Designing a minibinder for a Fido domain protein

The site on this Fido domain-containing protein from the FCB group poses a problem of mixed chemistry: leucine-rich helices lie beside charged and polar side chains, and a binder must cover the former without stranding the latter away from water. Our binder has 69 residues and presents two helices to it.

Target: MNRLEKLEISNVIGDFRAALETLDRYDHQQLEFPKTGVDYSETNGPITYELAMEAISVLKEKFRDSGIFGVEKDASFKSSLGQIYQTFDGKELYPTVQMKAATLLYLLVKNHSFVDGNKRIAAFIFLWYMSRNDILYRVDGSKIVSDGALVALTLLIAESKPEERETMTKLVVNLIL

Starting binder: MSKEEKKEMYIMQIIRVIEKLERIEALLLEAAERSPGDKKYARLIGPFYMVVAKDAMEEIEKILKKMLQ

Co-folded model of the target and the binder:
Amino acid sequence: MNRLEKLEISNVIGDFRAALETLDRYDHQQLEFPKTGVDYSETNGPITYELAMEAISVLKEKFRDSGIFGVEKDASFKSSLGQIYQTFDGKELYPTVQMKAATLLYLLVKNHSFVDGNKRIAAFIFLWYMSRNDILYRVDGSKIVSDGALVALTLLIAESKPEERETMTKLVVNLIL
Amino acid sequence: MSKEEKKEMYIMQIIRVIEKLERIEALLLEAAERSPGDKKYARLIGPFYMVVAKDAMEEIEKILKKMLQ
């Protein structure tokens, strides 16, 4: 390869550097959770099962739903709420409010904890958790996530396979920053 | 804050919106690669991206309006 051919290749690499770096990060799965714009401290303390069930009862009343709305099938709802506070070696698995919110949405969509209303309850608990922690609205008062984005995200999570859990939670975190 | 500092702040906000959209796109490409043949899941990726892209464009329009005041 002569010097002119090497220079041409170098120019092509330079002109497309951002695209080539993006493909490299994709191939090596170096797309990580964001480190900036996150919150490590909950504004109003932990979300508890009792608080969450009270919130669901308000939701039920507002939508005038049937008596089976929000009736639990098993203990998985309480387990999901506890899971976002899980630690290993004294360190939280989900150290940011954004990671906790994302994990909560994922678990509630996937676990089908209720007889009826699972997707709606999952989306509501997600929004309520963010509201309690002052991350639901931007500084200008606009919603951090649109209604359309929330619906599309919830459906995408519902249809995802278990091996997509990390990708789904990363999507949620990036969406709500 | 100076006029130039405010302008730089708005430009940085636009860059963050674009970077967020790029990260979401990269994650959706990864999801599409991992689910060949899952047509129900794959059919949801495009509509999701389109909603997020529309929202990003609306956010950028708001920032530009503020910057040009």
């Amino acid at each position: 390869m002569n010097r002119l051919e090497k220079l041409e290749i170098s120019n092509v690499i330079g002109d497309f550097r951002a695209a080539l770096e993006t493909l490299d990060r994709y191939d090596h799965q170096q797309l990580e959770f964001p480190k900036t714009g996150v919150d490590y401290s909950e504004t109003n303390g932990p979300i508890t099962y009792e608080l969450a069930m009270e919130a669901i009862s308000v939701l039920k009343e507002k939508f005038r739903d049937s008596g089976i709305f929000g009736v639990e099938k098993d203990a998985s709802f309480k387990s999901s709420l506890g899971q976002i506070y899980q630690t290993f070696d004294g360190k939280e698995l989900y150290p940011t409010v954004q990671m906790k919110a994302a994990t909560l949405l994922y678990l509630l969509v996937k676990n089908h904890s209720f007889v009826d209303g699972n997707k709606r309850i999952a989306a509501f608990i997600f929004l309520w958790y963010m509201s309690r922690n002052d991350i639901l609205y931007r500084v200008d008062g606009s919603k951090i996530v649109s209604d359309g984005a929330l619906v599309a995200l919830t459906l995408l999570i519902a249809e995802s396979k278990p091996e997509e859990r990390e990708t789904m939670t990363k999507l949620v975190v990036n969406l709500i920053l | 804050m100076s006029k130039e500092e405010k302008k730089e702040m708005y430009i940085m906000q636009i860059i963050r919106v674009i970077e967020k959209l790029e990260r979401i796109e990269a994650l959706l490409l990864e999801a599409a690669e991992r689910s060949p043949g899952d047509k129900k899941y794959a059919r949801l990726i495009g509509p999701f991206y389109m909603v997020v892209a529309k929202d990003a464009m609306e956010e950028i329009e708001k920032i530009l309006k503020k910057m040009l005041q």

Every structure here is predicted, and every outcome is inferred from those predictions, with nothing measured. Each round mutates the working design, the best binder so far, and is compared with it. Mutated residues belong to the binder, and their contact partners to the target.

Round 1. Asparagine goes in place of Lys66, which forms a salt bridge with target Asp140. The score is essentially unchanged, so the starting binder stays. Asn66 finds no lasting partner, suggesting that this bridge is dispensable.

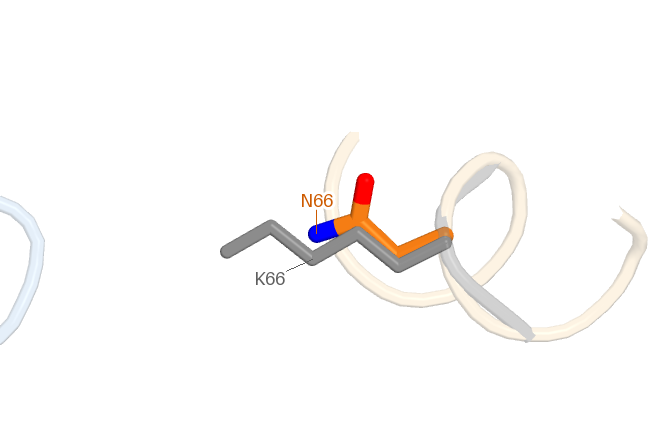
Asparagine in place of Lys66, with the old side chain gray, the new orange, and no target residue (blue in later close-ups) near enough to draw. Here and below, any dashes link polar atoms that lie close in one sampled model; only those that persist from model to model count as bonds in the text.

Round 2. We put isoleucine in place of Lys20, tyrosine in place of Glu30 and tyrosine in place of Phe48. Lys20 hydrogen-bonds to the backbone of target Leu175 and Leu177, Glu30 grazes Thr167, and Phe48 rests against Ala152, Leu153, Leu156 and Leu171. The variant scores far below the working design and is dropped. No reliable placement emerges; burying a hydroxyl among leucines is one possible cause.

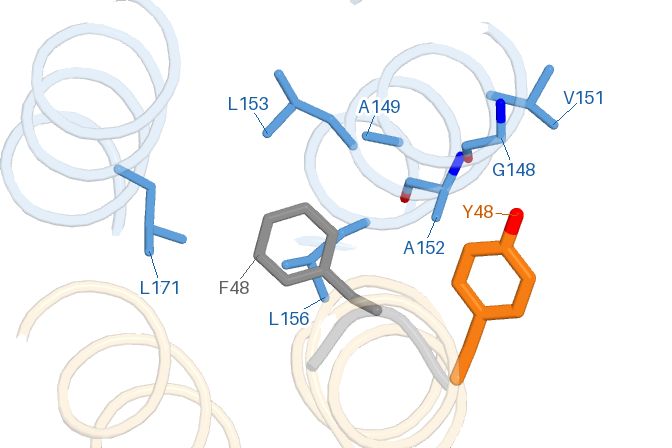
Tyrosine in place of Phe48, overlaid on the earlier pose near target Ala152, Leu153, Leu156 and Leu171.

Round 3. Tyrosine goes in place of Glu59, the salt-bridge partner of target Arg138. This is predicted to bind better and becomes the working design. Tyr59 lies against Arg138, and an aromatic face probably suits arginine's flat, charged end.

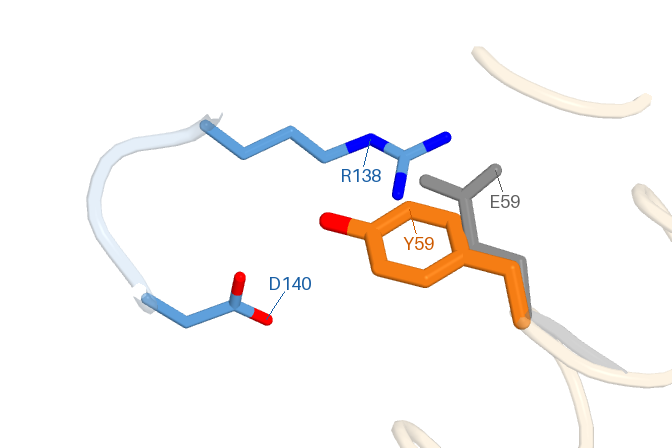
Tyrosine in place of Glu59, beside target Arg138 and Asp140.

Round 4. We try arginine in place of Lys20, which touches target Asn174 and bonds to the Leu177 backbone, and glutamate in place of Asp38, which brushes Glu159 and Lys161. The pair is computed to be strongly unfavorable and is discarded. Arg20 keeps the backbone bond and Glu38 gains a salt bridge with Lys161, but the binder shifts and its Arg34 loses a hydrogen bond to Thr167. These contacts hardly explain so large a drop.

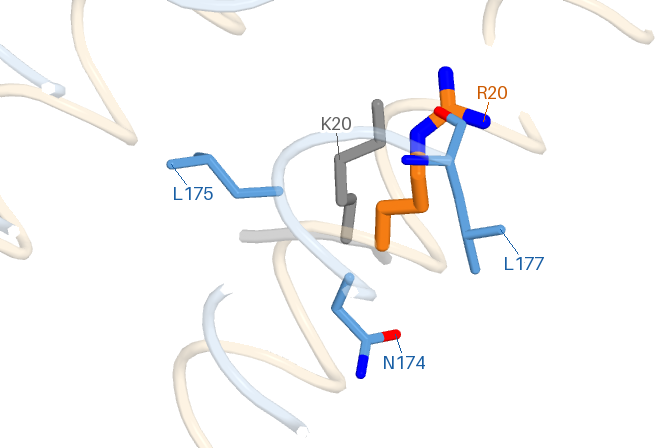
Arginine in place of Lys20, near target Asn174, Leu175 and Leu177.

Round 5. The mutations are leucine in place of Met12, proline in place of Leu27 and arginine in place of Leu28. Met12 has no stable partner, Leu27 covers target Thr167, Lys170 and Leu171, and Leu28 also meets Leu171. Predicted binding is much worse, and the set is dropped. The complex is uncertain; proline may break the helix, and arginine may bury a charge.

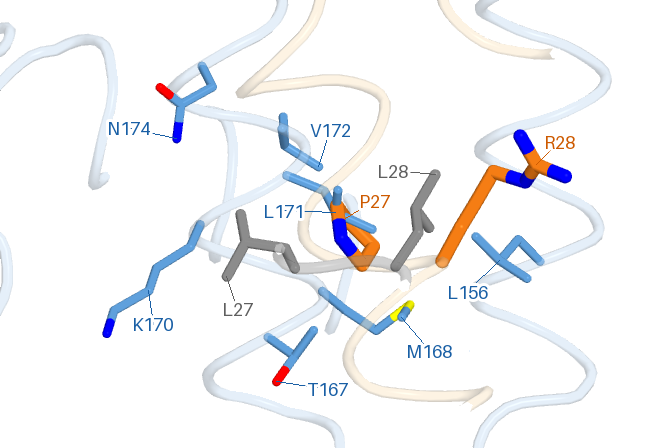
Proline in place of Leu27 and arginine in place of Leu28, overlaid on the earlier pose near target Thr167, Lys170 and Leu171.

Round 6. Phenylalanine goes in place of Leu28, which touches target Leu171. The mutation is predicted to be very harmful and is not kept. No dependable pose results. Since both side chains are hydrophobic, size or shape is the likely problem.

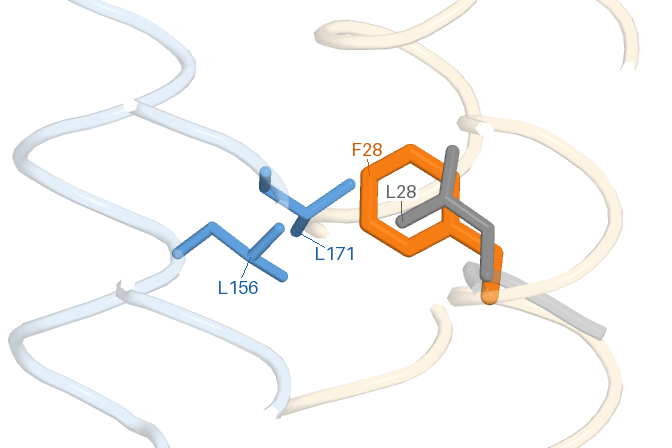
Phenylalanine in place of Leu28, overlaid on the earlier pose near target Leu156 and Leu171.

Round 7. We put methionine in place of Phe48, which sits among target Ala152, Leu153, Leu156 and Leu171. The swap is predicted to be harmless but no improvement, so Phe48 stays. In a shifted pose, Met48 keeps those partners and adds Leu175, presumably because its flexible nonpolar chain can adapt.

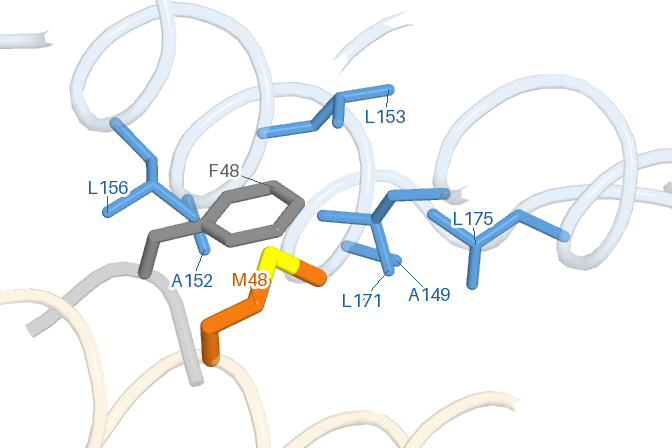
Methionine in place of Phe48, among target Ala152, Leu153, Leu156, Leu171 and Leu175.

Round 8. Next come phenylalanine in place of Ala56 and arginine in place of Lys62, neither of which holds a steady contact. The variant scores above the working design and replaces it. The pose moves, Phe56 reaches target Leu175, and Arg62 forms a salt bridge with Asp140 and a hydrogen bond with Ser142, despite nearing the like-charged Arg138. Either new anchor could account for the gain.

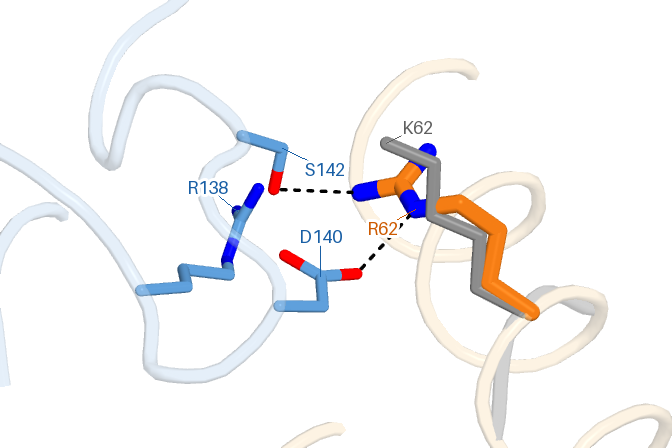
Arginine in place of Lys62, beside target Arg138, Asp140 and Ser142.

Round 9. Methionine goes in place of Phe48 again, the ring still touching target Ala152, Leu153, Leu156 and Leu171. This time it is predicted to bind worse, and Phe48 remains. The binder shifts, and Met48 gains Leu175 but loses Leu171. Tolerance for methionine apparently depends on the rest of the interface.

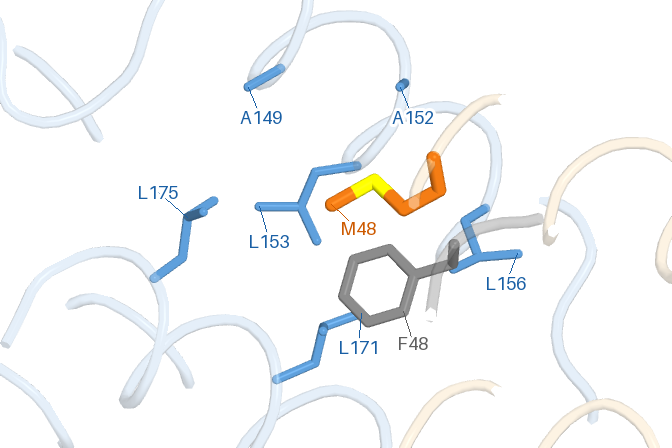
Methionine in place of Phe48 in the later design, near target Leu156, Leu171 and Leu175.

Round 10. We put alanine in place of Lys20, which bonds to the backbone of target Leu177, and phenylalanine in place of Tyr41, which touches Leu156, Glu159, Ser160, Glu164 and Met168. The pair is computed to be favorable and is carried forward. Ala20 meets Asn174, Phe41 keeps all but Glu164, and binder Gln13 and Arg16 now reach Val139 and Leu177. Shedding polar groups may let the helices settle differently, though the two effects cannot be separated.

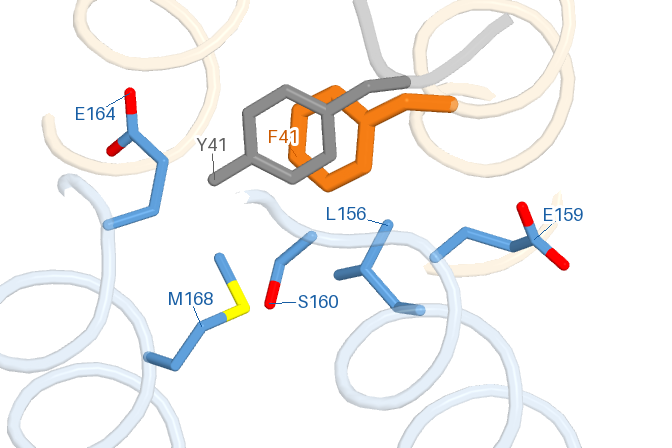
Phenylalanine in place of Tyr41, near target Leu156, Glu159, Ser160, Glu164 and Met168.

Round 11. The mutations are asparagine in place of Glu33, asparagine in place of Pro47 and isoleucine in place of Val51. Only Val51 has steady partners, target Gly148 and Ala149. Together they are predicted to be helpful and join the working design. Asn33 stays free, Asn47 grazes Ala152, Ile51 keeps valine's partners, and binder Phe48 gains Leu175. Removing a helical proline or filling more space over small residues could each contribute.

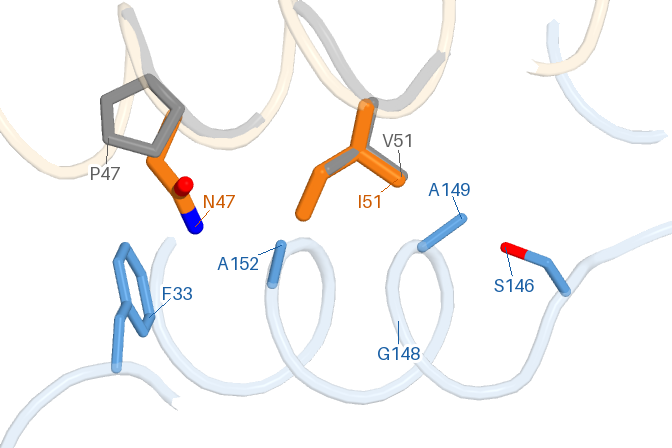
Isoleucine in place of Val51 and asparagine in place of Pro47, near target Gly148, Ala149 and Ala152.

Round 12. Asparagine goes in place of Gln13, which touches target Val139, and leucine in place of Ile63, which only skims it. The variant scores about level and is not adopted. Both new residues remain near Val139, suggesting that this edge accepts conservative changes.

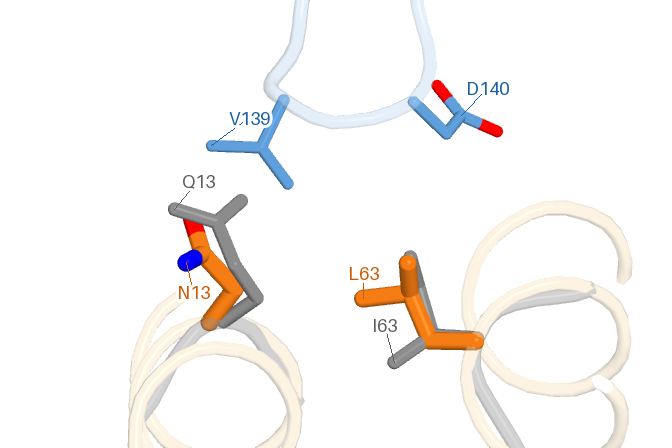
Asparagine in place of Gln13 and leucine in place of Ile63, near target Val139 and Asp140.

Round 13. We try lysine in place of Arg34, which bonds to target Glu164 and Thr167, and arginine in place of Phe48, which lies in the leucine patch. The result scores far below the working design and is rejected. No credible complex appears. A charge among the leucines is the likelier culprit, although lysine may also weaken the polar anchor.

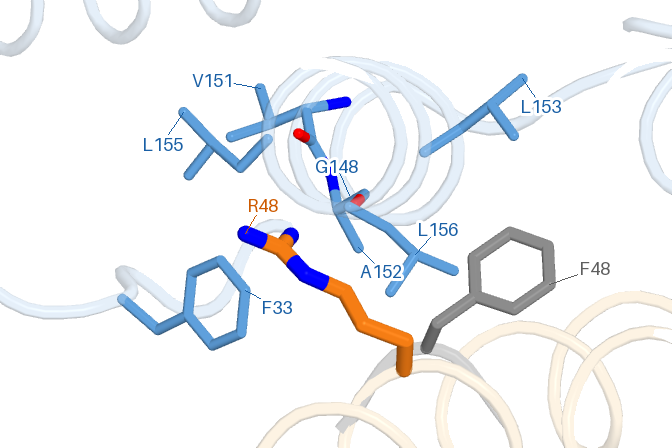
Arginine in place of Phe48, overlaid on the earlier pose near target Ala152, Leu153, Leu155 and Leu156.

Round 14. Tyrosine goes in place of Ile24, which rests on target Leu171 and Asn174. Predicted binding is far worse, so Ile24 stays. Tyr24 hydrogen-bonds to the backbone of Leu171 and Leu175, yet binder Arg16, Ala20 and Phe48 each lose a contact. The bulky ring probably crowds its neighbors away from the surface.

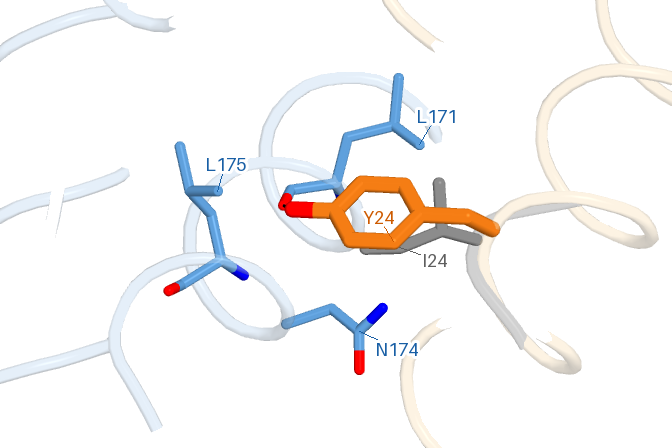
Tyrosine in place of Ile24, beside target Leu171, Asn174 and Leu175.

Round 15. We put glutamate in place of Ala20, phenylalanine in place of Arg23 and leucine in place of Phe56. Ala20 touches target Asn174, Arg23 hydrogen-bonds to it, and Phe56 covers Leu175. The set is computed to be unfavorable and is dropped. Glu20 still meets Asn174, Phe23 touches it and target Glu32 without a hydrogen bond, and Leu56 leaves Leu175. Either loss may matter.

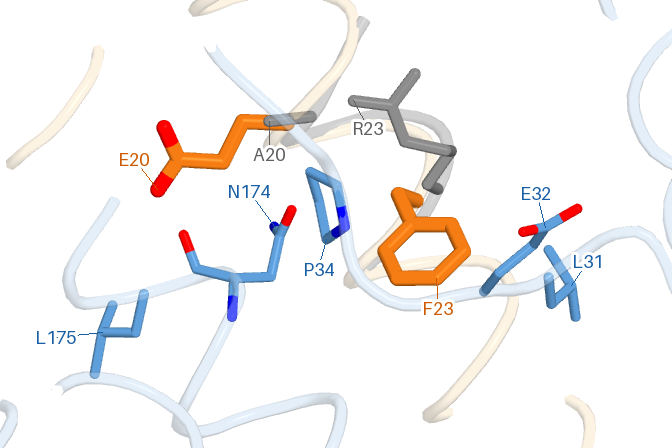
Phenylalanine in place of Arg23 and glutamate in place of Ala20, near target Glu32, Asn174 and Leu175.

Round 16. The mutations are lysine in place of Ala31, tyrosine in place of Lys40 and arginine in place of Tyr59. Ala31 brushes target Glu164 and Thr167, Lys40 forms a salt bridge with Glu159, and Tyr59 lies on Arg138 and Asp140. This is predicted to bind much worse and is discarded. Without a trustworthy pose, crowding, the removed bridge and repulsion from Arg138 all remain possible causes.

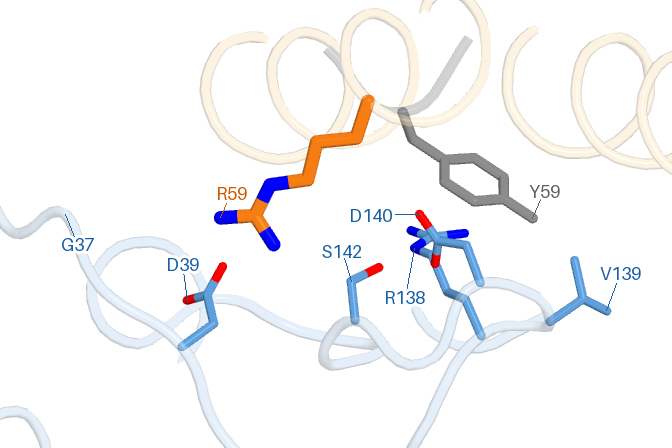
Arginine in place of Tyr59, overlaid on the earlier pose near target Arg138, Asp140 and Ser142.

Round 17. Glutamate goes in place of Phe56, which covers target Leu175, and histidine in place of Tyr59, which touches Arg138 and Asp140. The pair scores below the working design and is not kept. Glu56 leaves Leu175, while His59 hydrogen-bonds to Arg138 but loses Asp140. That bond seemingly cannot repay the lost packing.

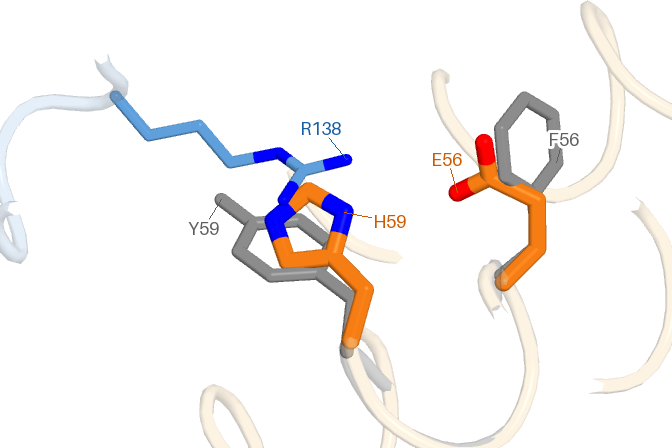
Histidine in place of Tyr59 and glutamate in place of Phe56, near target Arg138.

Round 18. We put glutamine in place of Tyr59, which lies against target Arg138 and Asp140. It is predicted to be harmful, so Tyr59 stays. Gln59 hydrogen-bonds to Arg138, but the pose shifts and binder Gln13, Arg16 and Ala20 lose their contacts. This single mutation suggests that the broad ring is worth more here than a hydrogen bond.

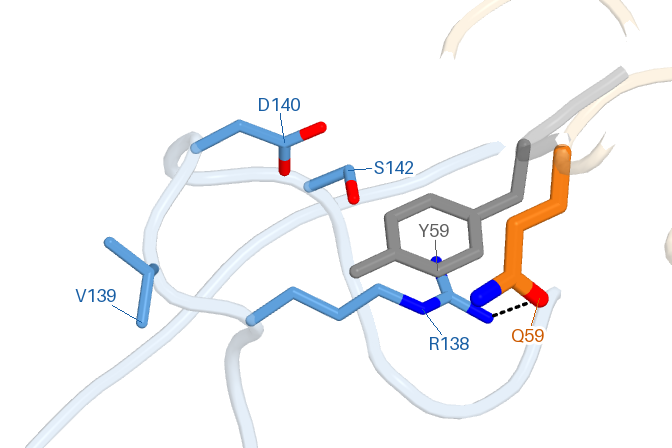
Glutamine in place of Tyr59, near target Arg138, Val139, Asp140 and Ser142.

The best design is the one from round 11, which carries the mutations of rounds 3, 8, 10 and 11. It scores far above the starting binder, with a confidently predicted interface.

Final binder: MSKEEKKEMYIMQIIRVIEALERIEALLLEAANRSPGDKKFARLIGNFYMIVAKDFMEYIERILKKMLQ

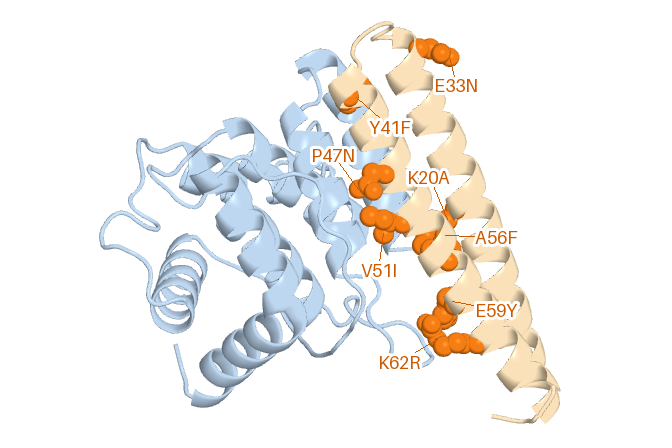
The whole final complex, with the target pale blue, the binder pale orange and side chains that differ from the start as orange spheres.

The predictions favor a closely fitted nonpolar center: binder Phe48 among the target's leucines, and the aliphatic Ile24, Leu27 and Leu28 around Leu171, with binder Phe41 and Leu44 covering Leu156. At the rim they favor tyrosine at position 59 against target Arg138. Binder Arg23, Arg34 and Lys40 supply polar partners for Asn174, Glu164 and Glu159, though none is tested alone. Ala20, Phe41, Asn47, Ile51, Phe56 and Arg62 are favored only as parts of combined changes.

The predictions argue against aromatic bulk at binder positions 24 and 28 and, less directly, against proline at 27 or polar groups at 48. A new hydrogen bond or salt bridge is no guarantee of better predicted binding, especially when it disturbs the packing around it.